# Shaping a minibinder against a Cupriavidus competence protein

An arginine stands out from a long, alanine-rich helix in our target, a competence protein from Cupriavidus. We approach it with a 91-residue helical minibinder. All structures and binding effects here are computed, and only experiments could confirm them.

The target: MSSLPRRPDPFVDHLLELMAPLAARIGPIAAKRMFGGHGLFYDGLMFGLISDGRCYLKADAVTLPRFEAQGCEPFRYRSSGKEVALRHYLSLPAQCLESPGEMEPWARAAVEATLRLANAVPAKRRPAAKNAAKNAAKKAATTAVARRRNANT

The starting binder: SLVEDLEEMAEVLETLIKYAETYEEMLEAAEGLFEWAQESEREENKEIYEILGFLLEWLIQGIKFKVPIDQVKKLMRDIVEIIKDAIEEEQ

Folding the sequences together gives this model.
């Protein structure tokens, strides 16, 4: 019998089974557990995610209309009382769960979108958000040192 | 440059891992990192920024829902590892 342990999430295992013919053609596809869900990776690049028993695939400007025509929805979550849509992560068309043949064109579209984005020209940087992140981290460090001083008095 | 930005984002996370003790301390910095990643994604359509944007939003959700701090810091370490892999790929 197999010496490999079963994955603890049967839905993830099912998705990987459905993607196996694609992986045989393009190279390994992996699922990584990430903070209570899973990311889907090809060649170190995340092309999808799994959260709460649903799969979302990466889309770009080329592939997004295909997902929208199927009525696919972006992954959404609340953050700081706001709802944030991940416009580049679209719900899996329901027929994809029926067979590898139904899955393959959609998984391929996600991998292709991911690869196109990986080849984009480097961006400029130094936004105000950069300074805010760095200052907040510095503040946390300063506060931690002050706490230790107070605890020792 | 892409590498310089990634190094600075990793440094922010490493500082939080080492020093942050409260959800409030982590949340402010994580929100700054998330906005930085989103602005970088708009300016440069690199996959690493899309991944970071997603992961940082997941981190923020965990902080707001009071996921145990050790688990939040574990996610921060995972993000740092992802950043370091991306830097090596560029070099």

That arginine is R126, and it starts in a salt bridge with binder D5. The binder's first two helices follow the target helix, while its third meets a hydrophobic patch around target M46. Each trial mutates the working design, our best so far.

## The third helix and its neighbors

Trial 1 is S1Y/E50W/W58V, and predicted binding deteriorates. Binder S1 and E50 have no stable contacts to lose, while W58 rests against target F75. The variant cannot be placed reliably, so contacts cannot identify the cause.

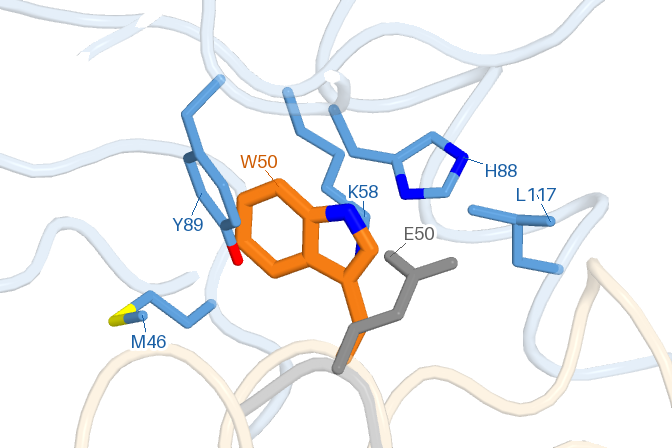
E50W, overlaid on the earlier pose near target M46, K58 and Y89, with the old side chain gray, the new orange and target residues blue. Only one of the repeated predictions is pictured each time, with dashes for its possible hydrogen bonds; the text goes by what most predictions agree on, which may be fewer bonds.

Trial 2, D5N/E57N, is classed as reducing predicted affinity. Again the pose is uncertain. Binder E57 has no lasting contact, but neutralizing D5 removes the charge that pairs with target R126, a plausible cost.

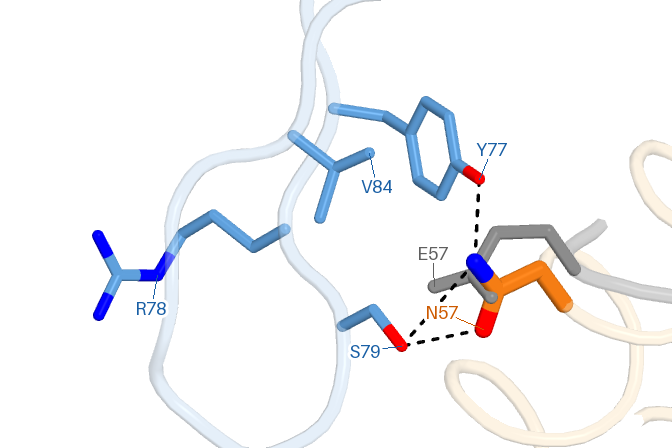
E57N, with target Y77, R78, S79 and V84.

If we apply W58V/Q71E in trial 3, predicted binding goes up sharply. The binder shifts. Where W58 met target F75, V58 lies against target Y77 and makes a backbone hydrogen bond to it. On the fourth helix, position 71 goes from no stable contact to hydrogen bonds with target S79 and S80, and binder E47 gains a salt bridge to target K32. The smaller valine may permit this seating, but it also appeared in trial 1, so we cannot credit it alone. This becomes the working design.

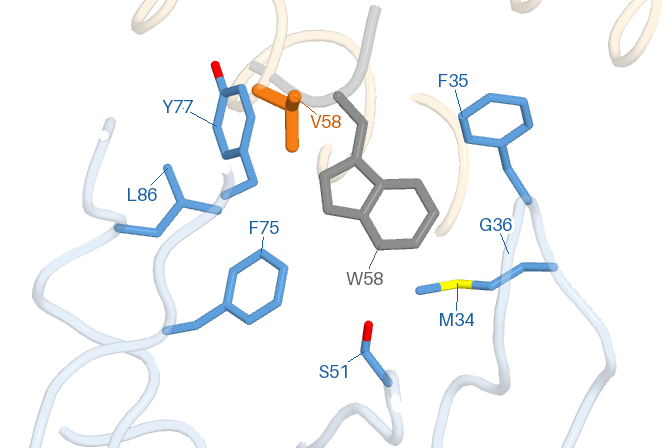
W58V, with target F35, F75, Y77 and L86.

## Along the target's long helix

Benchmarked against that design, trial 4, A29G/G32A/K66G, ranks higher for predicted binding. On the second helix, binder A32 settles against target A132 and A133, where glycine only grazed the surface. A methyl group plausibly suits this flat face. Position 29 stays marginal, and loop residue G66 gives up a backbone hydrogen bond to target K82. Binder E28 gains a salt bridge to target K139, while E71 loses its bond to target S79. We carry all three mutations forward.

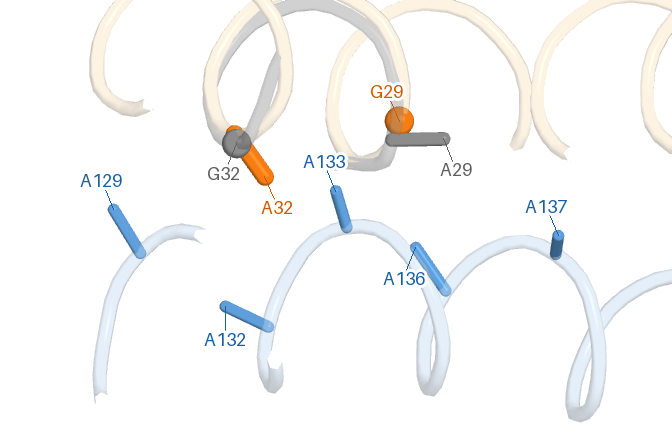
G32A and A29G, with target A132, A133, A136 and A137.

## Between the helix and the strands

In trial 5, E39R/R42F/E50G, predicted recognition of the target is much poorer. Binder E39 lay against target R125 and R126, and R42 against target V121; neither replacement holds a contact. Arginine at 39 may be repelled by those arginines. Binder E50, which now sits on target L45 and M46 and hydrogen-bonds to the M46 backbone, loses those contacts as glycine, and the pose moves.

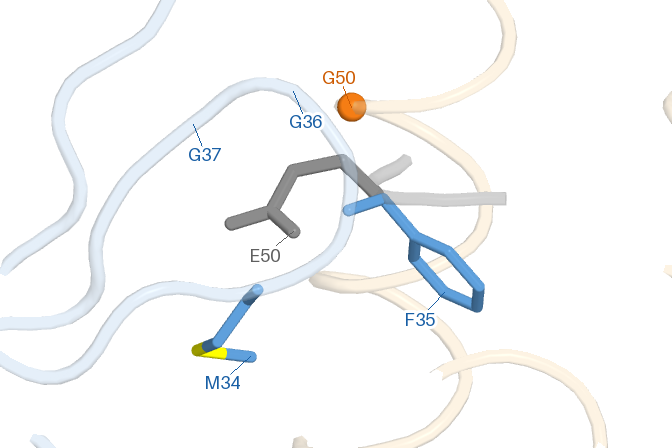
E50G, with the old binder overlaid on the new pose near target M34, F35, G36 and G37.

Trial 6 brings E28K/E50D/F65Q, and predicted binding deteriorates badly. Binder K28 loses the salt bridge to target K139, putting like charges near each other. Binder Q65 keeps target V84 but lets go of A85. D50 preserves the glutamate's contacts, so the other mutations offer the more visible explanation.

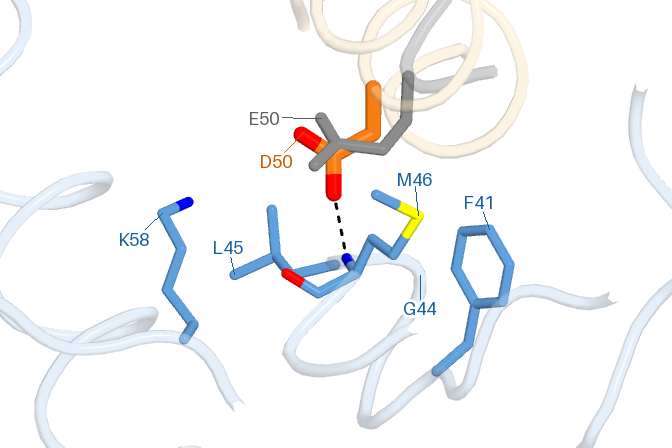
E50D, with target F41, L45, M46 and K58.

We class trial 7, L16I/E39K/E50F, as strongly reducing predicted affinity. No dependable pose emerges. Binder L16 only skimmed the target's alanines. Chemistry points instead to lysine at 39, beside the target's arginines, or phenylalanine at 50, which cannot make a side-chain hydrogen bond.

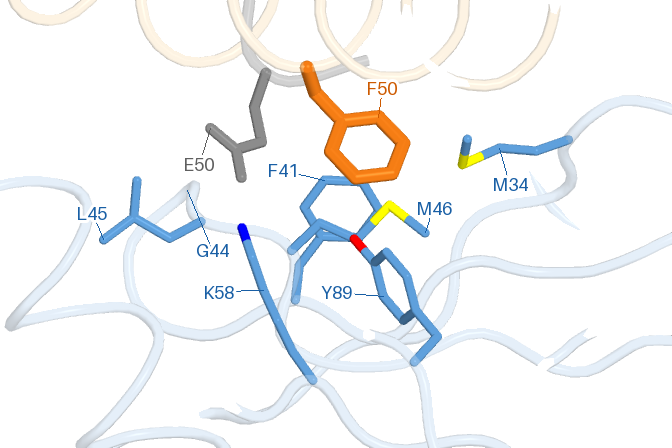
E50F, overlaid on the earlier pose near target F41, L45 and M46.

With E39Y/E41Q/E43A in trial 8, modelled binding goes up substantially. Binder Y39 trades the glutamate's hydrogen bond to the target R126 backbone for broader contact, spanning target V121, P122, R125, R126 and A129. An aromatic ring suits both the nonpolar residues and the arginines' long side chains. Binder Q41 stays peripheral, and A43 surrenders a salt bridge to target R126. Nearby, binder R42 gains a hydrogen bond to the target A118 backbone. Tyrosine is the likeliest contributor, though it is not isolated. This is our new working design.

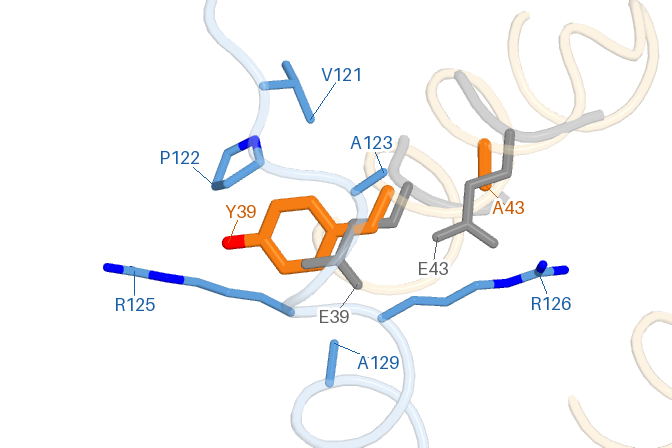
E39Y and E43A, with target V121, P122, R125, R126 and A129.

Against it, trial 9, E50Y/I51Y, ranks far lower for predicted binding. Binder Y50 still reaches target F41 and L45 but loses M46 and its backbone hydrogen bond. Binder Y51 keeps target M34 and exchanges F41 for F35. The adjacent rings may fit this patch poorly.

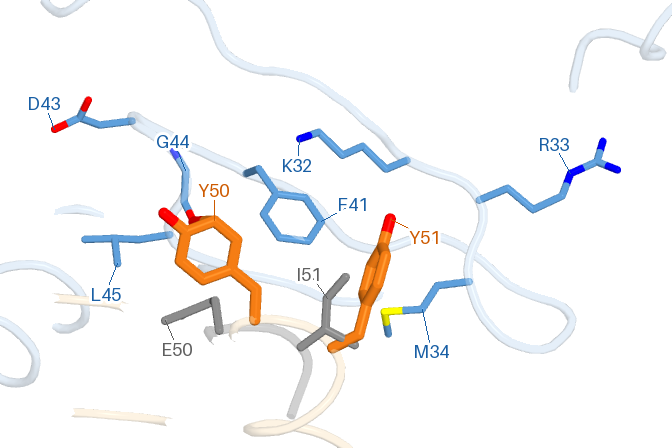
E50Y and I51Y, with target M34, F41, G44 and L45.

In trial 10, L16F/Y49K/E50L, recognition is predicted to be far poorer, and the placement is uncertain. Binder L16 was marginal, but Y49 hydrogen-bonded to target R126, which lysine might instead repel. Leucine at 50 cannot reproduce the side-chain bond to the target M46 backbone.

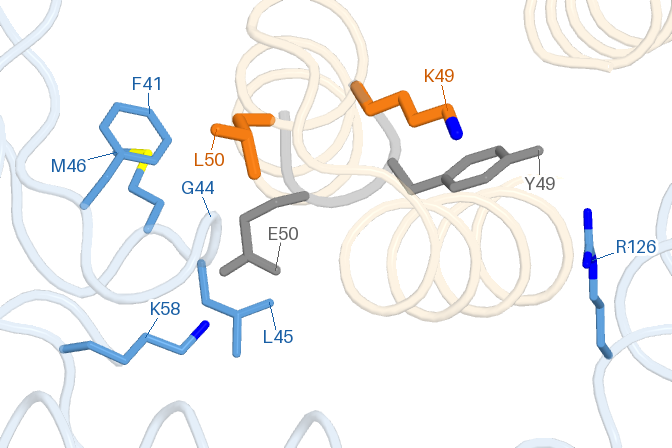
E50L and Y49K, with target F41, L45, M46 and R126.

## The target's basic residues and the flanking loops

Trial 11 is E8D/E57N, and predicted binding holds steady. Binder D8 keeps the salt bridges to target K130 and K134, suggesting that charge matters more than length here. Position 57 stays at the fringe. This points toward D5N as the cost in trial 2, although the background differs. The working design stays.

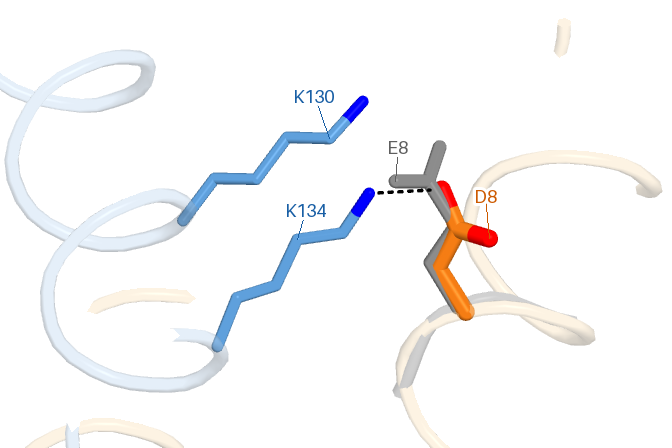
E8D, with target K130 and K134.

Trial 12, Y39E/V58R, falls in the strongly affinity-reducing class by prediction. Binder E39 recovers its hydrogen bond to the target R126 backbone but loses P122 and A129. Binder R58 keeps valine's contacts with target Y77 and L86, so the contacts reveal no specific penalty there. Binder L75, however, leaves target F35.

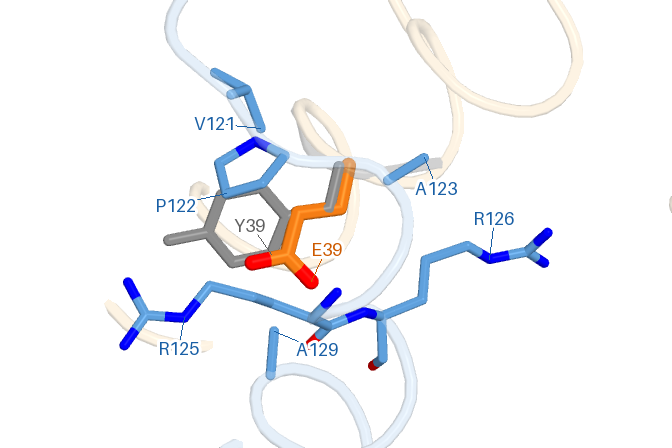
Y39E, with target V121, P122, R125, R126 and A129.

If we make E25Q/Y39E in trial 13, expected binding goes down. Binder Q25 rests on target A140 but forfeits the salt bridge to R147. Binder E39 again covers less than tyrosine, missing target V121 and A129. Either loss could matter.

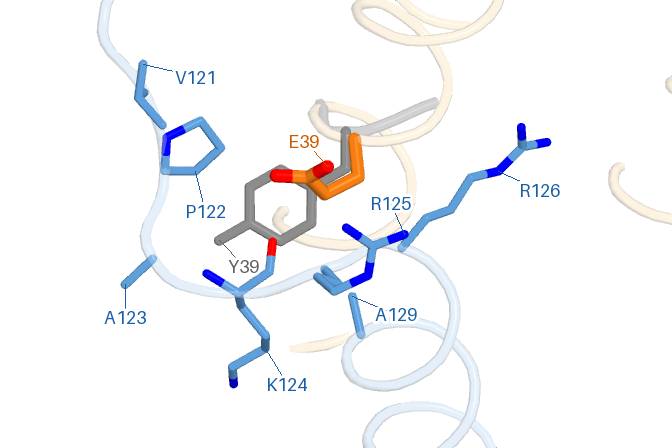
Y39E, with target P122, R125 and R126.

Compared with the working design, trial 14, E8L/E25L/V67A, ranks lower in predicted binding. Binder L8 still touches target K130 and K134, and L25 lies along target K139, A140 and T143, but the salt bridges of both glutamates disappear. In the binder's loop, A67 loses target K82 and only brushes S79. Nonpolar contact seems a poor substitute for charge pairing on this helix.

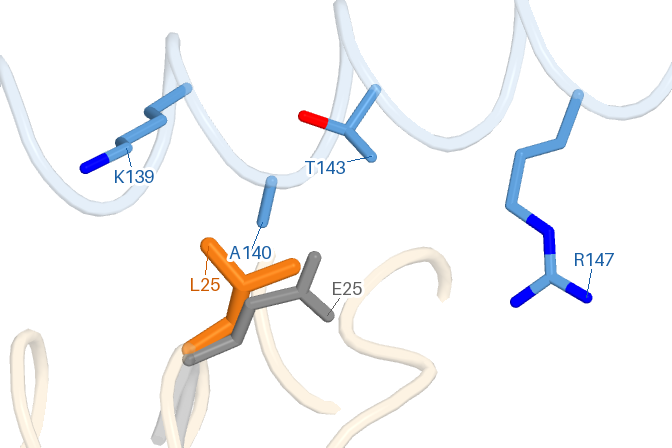
E25L, with target K139, A140, T143 and R147.

In trial 15, E25Q/Y39E/Q61S, modelled recognition is poorer. Binder Q25 again lacks the bridge to target R147, and E39 touches only target R125 and R126. Binder S61 scarcely reaches target L86, where glutamine rested. The outcome resembles trial 13, so we see no clear separate effect of serine.

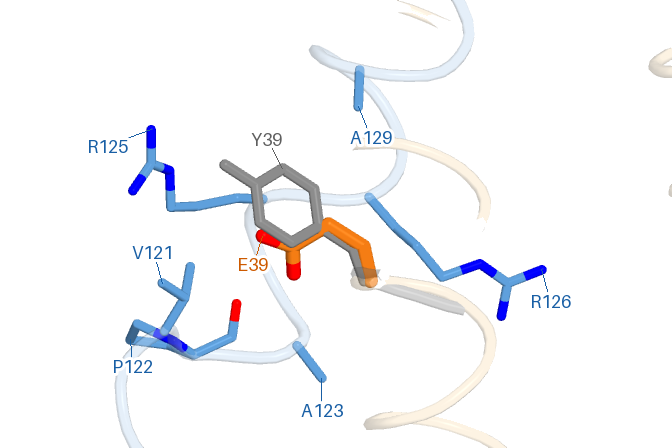
Y39E, with target V121, P122, R125 and R126.

## The whole interface

The best design comes from trial 8 and combines A29G/G32A/E39Y/E41Q/E43A/W58V/K66G/Q71E. It is predicted to bind far better than the start, with a confidently modelled interface.

Its sequence: SLVEDLEEMAEVLETLIKYAETYEEMLEGAEALFEWAQYSQRAENKEIYEILGFLLEVLIQGIKFGVPIDEVKKLMRDIVEIIKDAIEEEQ

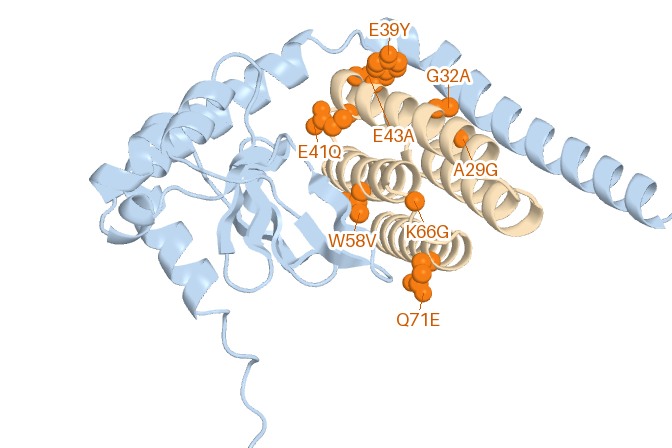
The final complex, with the target pale blue, the binder pale orange and side chains that differ from the start as orange spheres.

So what does this target want? Because mutations came in groups, our assignments are inferences. Along the long helix, the predictions favor acidic binder residues: D5 and E44 for target R126, an acid at 8 for K130 and K134, E28 for K139, and E21 and E25 for R147. Between the charges, they favor nonpolar contact from binder V12, A32, L33 and W36. Around target R126, they favor a broad ring at binder 39 and a hydrogen-bonding tyrosine at 49.

On the strands and loops, the favored binder pairs E47 with target K32 and lays I51, F54, V58 and F65 on hydrophobic surface, with L55, L75 and I82 around target F35. Glutamate at binder 50 reaches the target M46 backbone, and every variant replacing it fares worse, though always alongside other mutations.

The predictions favor avoiding positive charge at binder 28, 39 and 49, neutral replacements for the acids at 5, 8 and 25, and aromatic bulk at 50 and 51.